# Shaping a minibinder for a heme-binding protein

The starting design is a 67-residue minibinder that lays two helices and parts of its strands against a heme-binding protein from Methylophilaceae. All structures and outcomes here come from computation, not experiment.

Target sequence: MDMNPKHLFINLAFAAASVSFQAHAFETQPVLNLETAQKIAAGCQAKATKEGWKMSITIVDAGANPIYFQRMNGAYIASAELSKLKALNSAGMQLPTSALEEFSFGKDKKGGPAPGLANLPGFVTLGGGIPFSVGKEFLGAIGVSGGMPDQDAACAQAGIDAIQSLLNK

Starting binder: MEIVVVEAEMTLEEVMETFEELGRRYGLSAEEVFERFYSLLQSMLQSRGRYEVRLEGDRLYVYRRRR

Backbone model:
């Protein structure tokens, strides 16, 4: 019944080496689960509560599929849809939506190189969408709306910070 | 014949400074920032069925069919 530990380790090392030299027919990636999405949303909600903000919060996975949504009591009706669009925009480019804000309005808000972005359907050229990764692997994005863009982004970042130990693997 | 309406127009020159700055900020090359932006444009606009994204020379176009 009991295997010699040295033989067990040798067999495991051989199996790992064999996998390392094979061409891959598929890729593997970490997948955002619901529990982690809820922790992210709770981190944003805690920040918003402390500051007196009312936010809608959307979290999508690496495929931009929705995993979790909440609207805090008193958040503006439009914030629900805006939070979803910010999450989608951020996931789609794997950059914060403040990058779209900069393209539309410029770094100093004096006008950007692509002001027409604000006219395109499905684009929200305002901060509040932020992507997150585990190591180098894209995991998902959070979108927040209900305050000013900087407040929305601060809430989003607080959510990501709340799970930072899980993202540093 | 369908009428094509340009909703947004950008030259590579007009946006390159922004791509370079964003690249420095996020640890990406300007080309990588452009590719992410282009991918977003295609994914978001193609799902709506009335938009096309085209790179023609040094200009990026977003066309909308009116009818």
């Amino acid at each position: 019944m009991d295997m010699n530990p040295k033989h067990l380790f040798i067999n495991l090392a051989f199996a790992a080496a064999s996998v390392s030299f094979q061409a891959h027919a598929f890729e593997t990636q970490p997948v955002l689960n619901l529990e982690t999405a809820q922790k992210i949303a709770a981190g944003c909600q805690a920040k918003a509560t402390k500051e007196g903000w009312k936010m809608s919060i959307t979290i999508v996975d690496a495929g931009a599929n929705p995993i979790y949504f909440q609207r805090m009591n008193g958040a503006y009706i439009a914030s629900a849809e805006l939070s979803k669009l910010k999450a989608l925009n951020s996931a789609g480019m794997q950059l914060p939506t403040s990058a779209l804000e900069e393209f539309s309005f410029g770094k100093d808000k004096k006008g950007g190189p692509a002001p027409g972005l604000a006219n395109l359907p499905g684009f929200v050229t305002l901060g509040g969408g932020i992507p997150f990764s585990v190591g180098k692997e894209f995991l998902g994005a959070i979108g927040v709306s209900g305050g000013m863009p900087d407040q929305d982004a601060a809430c989003a970042q607080a959510g990501i910070d709340a799970i930072q130990s899980l993202l540093n693997k | 014949m369908e009428i094509v309406v340009v909703e947004a127009e950008m030259t590579l020159e007009e946006v390159m400074e922004t791509f370079e700055e964003l690249g420095r900020r996020y640890g990406l090359s300007a080309e990588e920032v452009f590719e992410r932006f282009y991918s977003l444009l295609q994914s978001m606009l193609q799902s709506r069925g009335r938009y096309e994204v085209r790179l023609e020379g040094d200009r990026l176009y977003v066309y909308r069919r009116r009818r």

The binder's first helix covers target Phe103 and brings charged side chains near target Glu102 and Lys107. Its second helix runs across target Met93, Leu100 and Phe123, while its strands meet the target loop around Gly116 and Leu120.

## Round 1

Do L22F, R25A and L41Q make the binder stick better? No, predicted binding is far worse. No reliable pose emerges, so new contacts are unknown. Binder Leu22 originally touches target Ala99 and Phe103, Arg25 pairs with target Glu102, and Leu41 meets target Phe123. Crowding, lost charge or added polarity could each contribute.

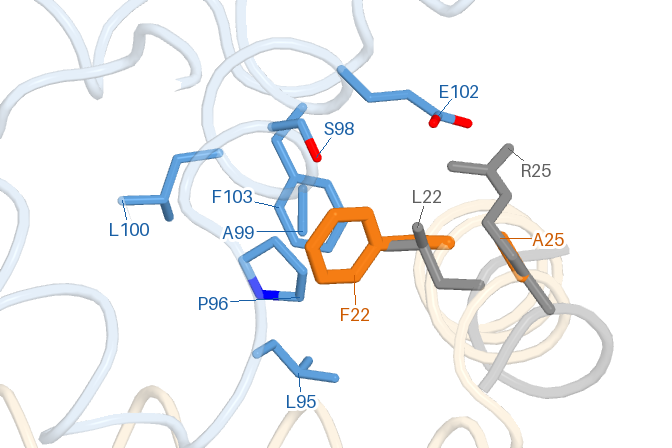
L22F and R25A overlaid on the earlier pose near target Ala99, Glu102 and Phe103, with old side chains gray, new ones orange and target residues blue. Only one of the repeated predictions is pictured each time, with dashes for its possible hydrogen bonds; a bond that most other predictions lack is treated as absent in the text.

## Round 2

Do F19Y, Y26R and L41F give a better, worse or equivalent binder? A far worse one, the prediction says, again without a dependable pose. The original side chains meet target Phe103, Leu95/Pro96 and Phe123, respectively. These nonpolar surfaces may disfavor the added hydroxyl, charge or bulk.

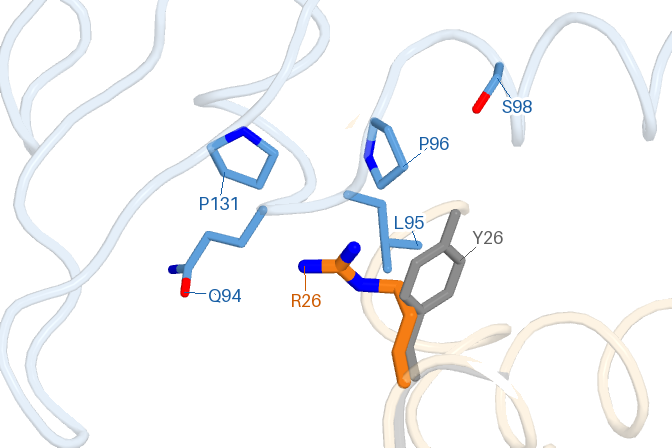
Y26R near target Leu95 and Pro96.

## Round 3

Can A8L, E21R and R48Y be regarded as beneficial? Yes, the predicted gain is large, and this becomes the best design so far. Binder Leu8 reaches target Ala114 as well as Gly116, and Tyr48 covers target Gly122 as well as Pro121. Position 21 trades a salt bridge to target Lys107 for one to Glu102, ending a like-charge encounter while still touching Lys107. Each plausibly helps.

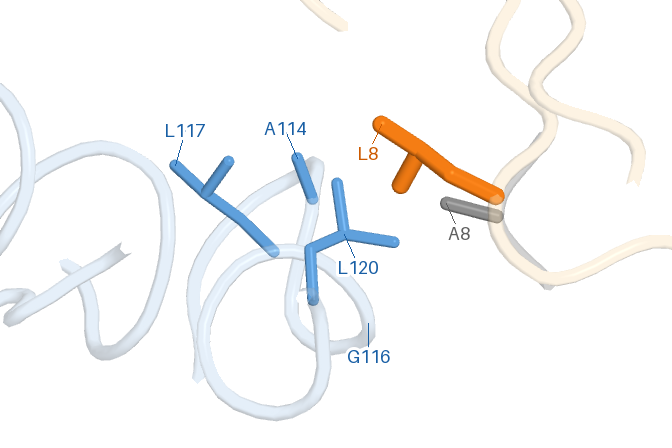
A8L near target Ala114 and Gly116, with the old binder overlaid on the new pose.

## Round 4

With M10I, R21E and M44R, does the binder hold on any differently? Not really: predicted binding is about the same, and the variant is set aside. Binder Ile10 gains packing against target Phe103 and Ala114, but Glu21 forfeits the bridge to target Glu102. Arg44 keeps target Leu88 and Phe123 while losing Gly122. Gains and losses may cancel.

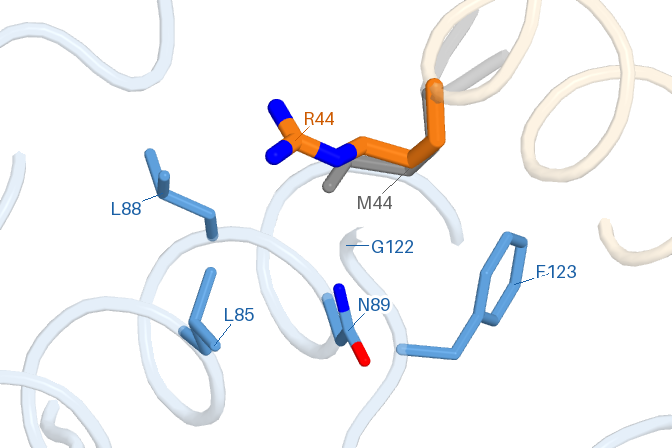
M44R near target Leu88, Gly122 and Phe123.

## Round 5

Should we worry that E7Q, L12Y, Y26L and E35Q might wreck binding? Yes, it is predicted to worsen sharply. Binder Leu26 retains target Pro96 but loses Leu95, and Gln7 leaves target Leu120. Positions 12 and 35 make no lasting target contact either way. A flat ring at 26 may cover this patch better.

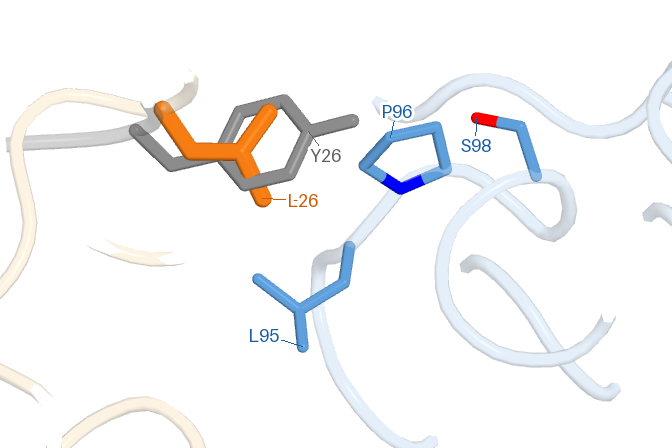
Y26L near target Leu95 and Pro96.

## Round 6

Do T18N, F34V, Y48T and L55E improve the grip? No, the computed result is far worse. Binder Asn18 adds target Pro113 to its Phe103 contact, but short Thr48 loses target Pro121 and Gly122. Positions 34 and 55 lie off the interface, where replacing large hydrophobic residues might unsettle the binder's fold.

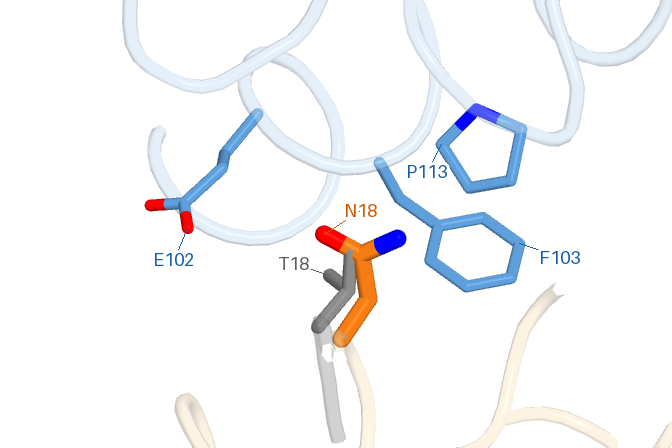
T18N near target Phe103 and Pro113.

## Round 7

Is a binder with L40I, L55A and D58R better, worse or equivalent? It is predicted to be worse. Binder Ile40 keeps target Asn89, Met93 and Phe123 but loses Gly92 and Leu100. Neither other position touches the target steadily, so side-chain shape at 40 is the likeliest, though unproven, explanation.

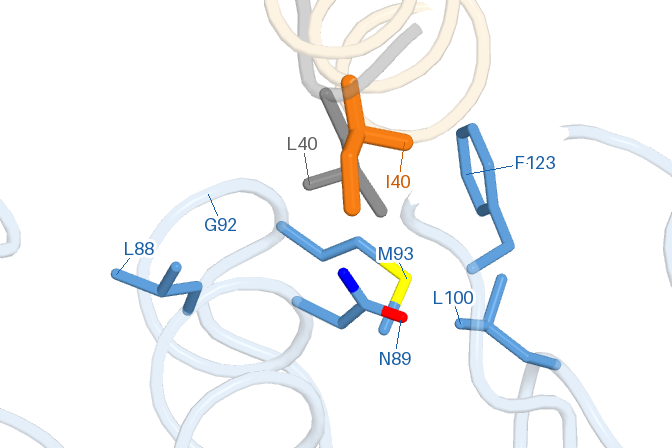
L40I among target Asn89, Gly92, Met93, Leu100 and Phe123.

## Round 8

Are R36Y, L40I and L41V beneficial? No, they are predicted to be highly detrimental, leaving no trustworthy pose. Binder Arg36 normally touches target Met93 and Leu95 and hydrogen-bonds to the Gln94 backbone. Replacing it while putting β-branched residues, which suit helices less well, at 40 and 41 may disrupt the second helix's fit.

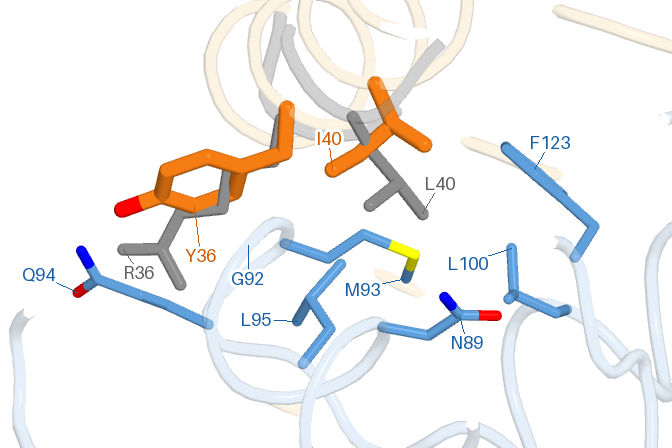
L40I and R36Y near target Met93, Gln94 and Phe123.

## Round 9

Do E13L, R25K, R36K and L55I alter the binder's hold? Yes, it loosens in the model. Binder Lys25 loses the bridge to target Glu102, and Lys36 keeps its packing but drops the hydrogen bond to target Gln94. Positions 13 and 55 stay off the interface. Charge alone apparently cannot replace arginine's reach and geometry.

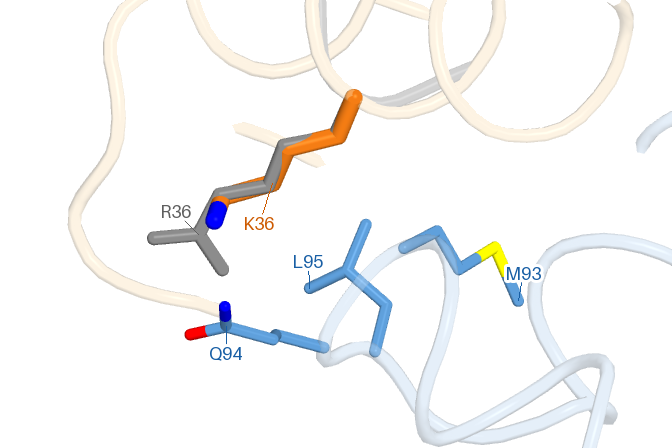
R36K near target Met93, Gln94 and Leu95.

## Round 10

Are L8I, L28V, E35Y and F37S cause for concern? Yes, predicted binding falls steeply. Binder Ser37 only grazes target Phe103 and loses Leu117, probably leaving a gap on a hydrophobic surface. Ile8 exchanges target Ala114 for Leu117 and Leu120, Val28 loses a marginal touch on target Leu95, and Tyr35 makes no steady contact.

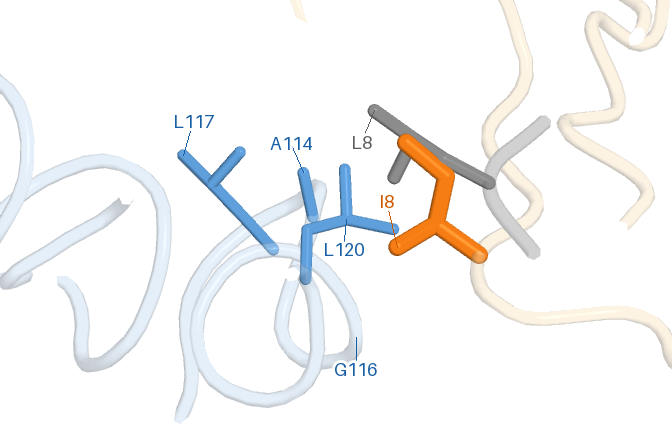
L8I near target Ala114, Gly116, Leu117 and Leu120.

## Round 11

Do E14K, R25Y and Y48W help the binder stick? No, modelled binding is much worse. Binder Tyr25 cannot keep the salt bridge to target Glu102, and Trp48, despite its size, retains target Pro121 but loses Gly122. Position 14 merely brushes target Pro113, before and after.

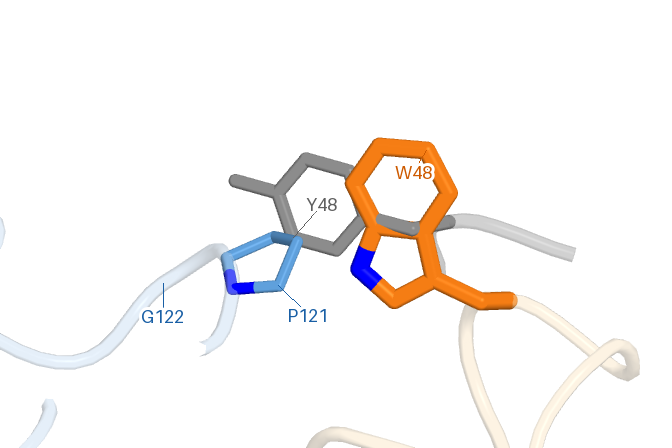
Y48W beside target Pro121 and Gly122.

## Round 12

Do V15L, M44R, E52D and Y61V leave the binder better, worse or equivalent? Better, by prediction, making this the best design so far. Binder Leu15 reaches target Phe103 as well as Pro113. Arg44 again gives up target Gly122, whose backbone now hydrogen-bonds to binder Tyr48. Positions 52 and 61 remain off the interface. The added packing and hydrogen bond may share the credit.

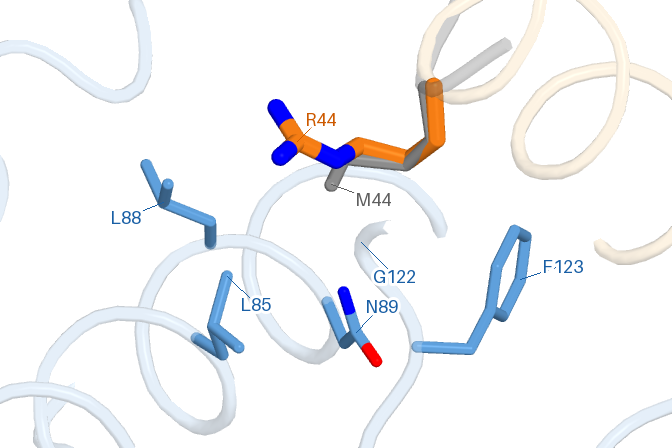
M44R among target Leu88, Gly122 and Phe123.

## Round 13

Do E7D, L15S, R36M and L40Y benefit engagement? No, they are predicted to harm it. Binder Ser15 loses target Phe103, Met36 loses target Met93 and the Gln94 hydrogen bond, and Asp7 stays marginal. Tyr40 hydrogen-bonds to target Asn89 but loses Leu100. Even with another new bond, from binder Arg44 to target Gly122, the losses seem to dominate.

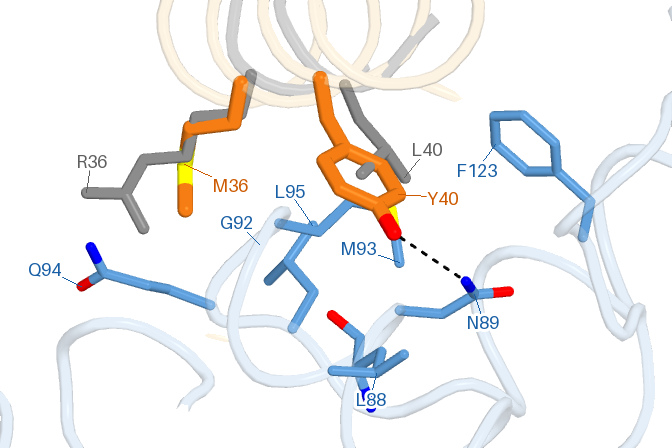
L40Y and R36M near target Asn89, Met93 and Gln94, with the old binder overlaid on the new pose.

## Round 14

With R21H, R44H and Y51I, is the hold any different? Yes, it is expected to be far weaker. Binder His21 only hydrogen-bonds and packs where arginine formed a salt bridge with target Glu102, and Arg25's bridge also disappears. His44 loses target Leu88 and bonds to the Gly122 backbone, while Tyr48's bond there vanishes. Ile51 still touches target Pro121.

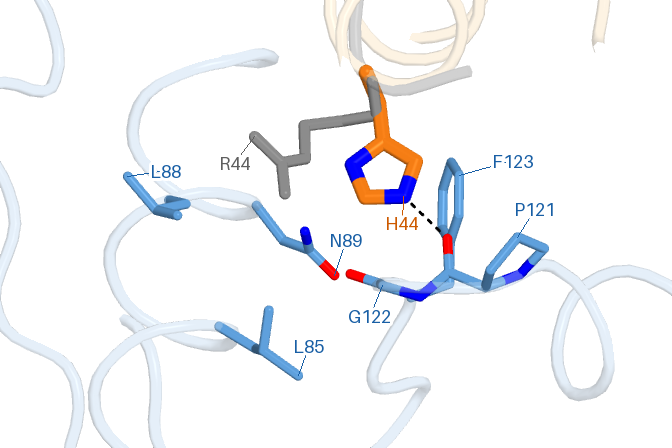
R44H near target Leu88, Gly122 and Phe123.

## Round 15

Should L8F, M10Y, R21Y and L45N worry us? Yes, the predicted decline is large. Binder Phe8 adds target Leu117 and Leu120, and Tyr10 adds target Pro115 and a hydrogen bond to the Gly116 backbone. However, Tyr21 loses the bridge to target Glu102, and polar Asn45 abandons target Leu120, Pro121 and Phe123, which probably outweighs those gains.

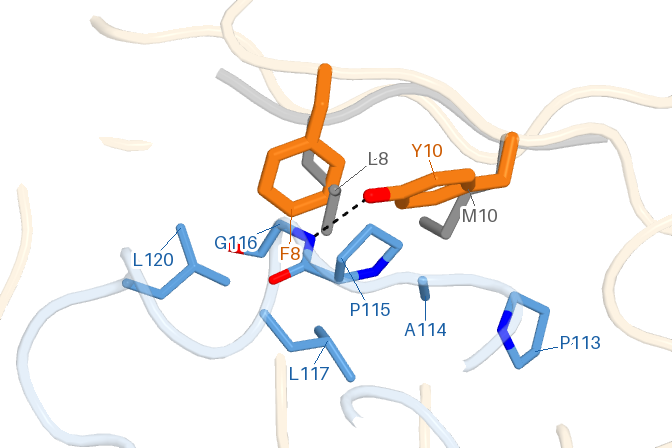
L8F and M10Y along the target stretch from Pro113 to Leu120.

## Round 16

Do Y26F, F37I and L40A tighten binding? No, predicted binding is far worse. Binder Phe26 preserves the contacts with target Leu95 and Pro96. Ile37 keeps target Phe103 but swaps Leu100 and Leu117 for Met93 and Leu95. Ala40 retains only target Met93, likely hollowing out the interface.

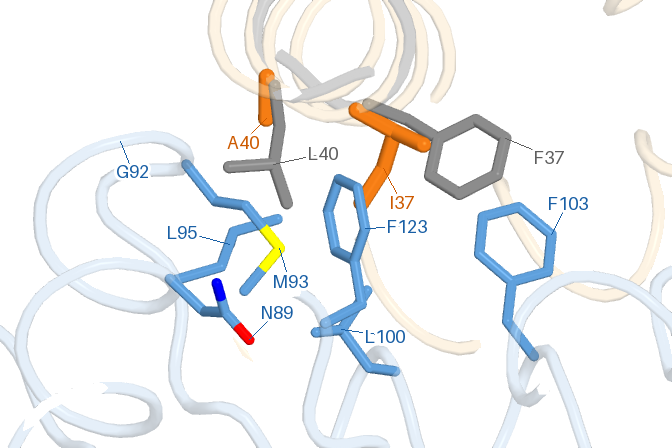
L40A and F37I near target Met93, Leu100, Phe103 and Phe123.

## Round 17

Is the M10L, L28A, L41F and Y48L variant better, worse or equivalent? Far worse, as modelled. Binder Phe41 adds target Phe103 and Leu117, but Leu22 and Phe37 lose those respective contacts, suggesting crowding. Leu48 lacks the hydroxyl to bond with target Gly122, Leu10 loses target Pro113, and Ala28 no longer grazes target Leu95.

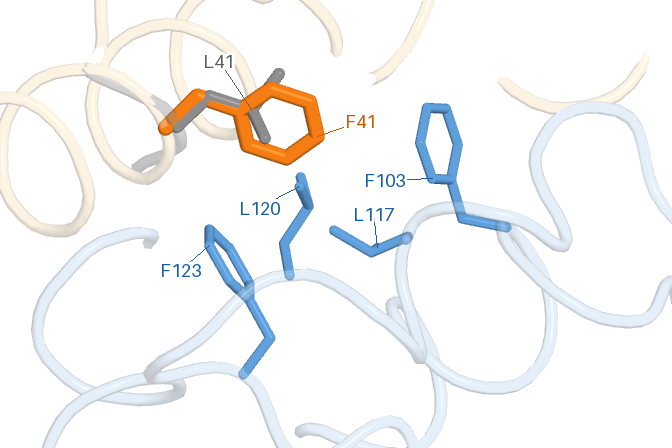
L41F among target Phe103, Leu117 and Phe123.

## Round 18

Can R21I, R36D and L45N be considered helpful? No, they are predicted to be very damaging, and no credible pose results. They remove the side chains that bridge to target Glu102, bond to target Gln94 and cover target Leu120, Pro121 and Phe123. Their separate costs cannot be distinguished.

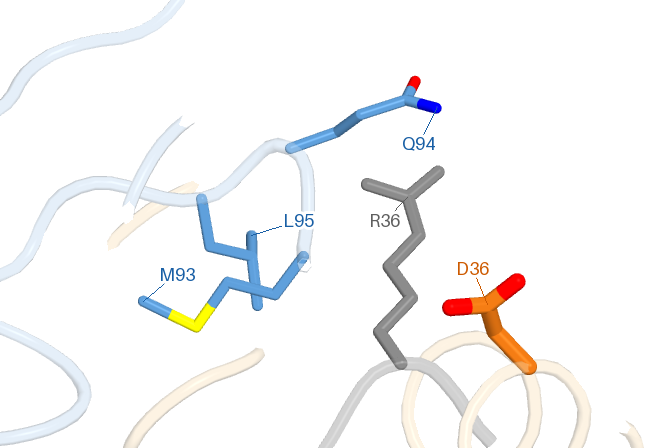
R36D overlaid on the earlier pose near target Met93, Gln94 and Leu95.

## Round 19

Do M10V, Y26H and F37L change the hold? Yes, it is predicted to improve, and these substitutions are kept. Binder His26 preserves packing on target Leu95 and Pro96, Val10 only skims target Pro113 and Ala114, and Leu37 keeps Phe103 while losing Leu100 and Leu117. These reduced contacts do not explain the gain.

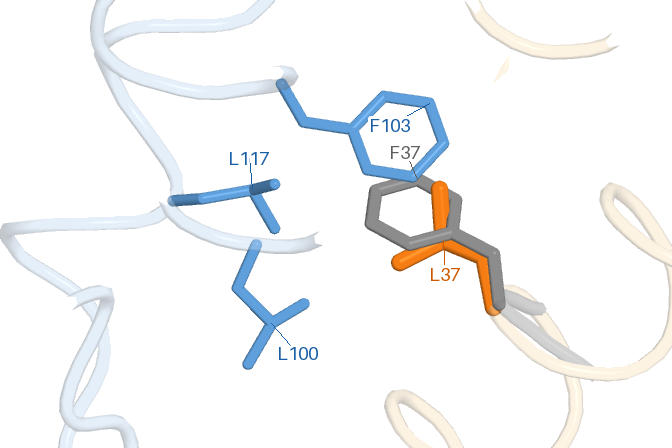
F37L near target Leu100, Phe103 and Leu117, with the old binder overlaid on the new pose.

## What the target favors

The best design overall combines the substitutions of rounds 3, 12 and 19. Its modelled interface is confident, and its predicted binding is far better than the starting design's.

Final binder: MEIVVVELEVTLEELMETFERLGRRHGLSAEEVFERLYSLLQSRLQSYGRYDVRLEGDRLVVYRRRR

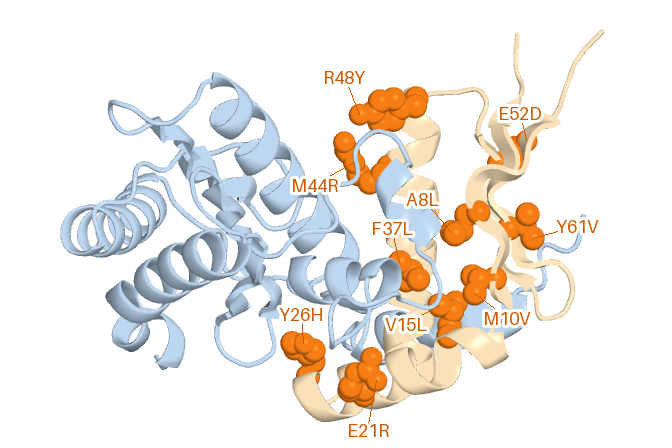
The final complex, with the target pale blue, the binder pale orange and changed side chains as orange spheres.

The predictions favor hydrophobic coverage of target Phe103, supplied by binder Leu15, Phe19, Leu22 and Leu37, and of target Phe123, supplied by Leu40, Leu41 and Leu45. Binder Leu8 suits the loop around target Gly116, and a ring such as His26 suits target Leu95 and Pro96.

Around that core, they favor binder Arg21 and Arg25 facing target Glu102, Arg36 bonding to the target's Gln94 backbone, and Tyr48 bonding to its Gly122 backbone. Round 4 cautions that losing Arg21 can be tolerated alongside other changes.

Because substitutions always come in groups, individual preferences remain inferences. Still, the predictions argue against small polar residues at binder positions 15, 37 and 45, reshaping Leu40 or Leu41, and replacing Arg25, Arg36 or Tyr48, even with close chemical relatives.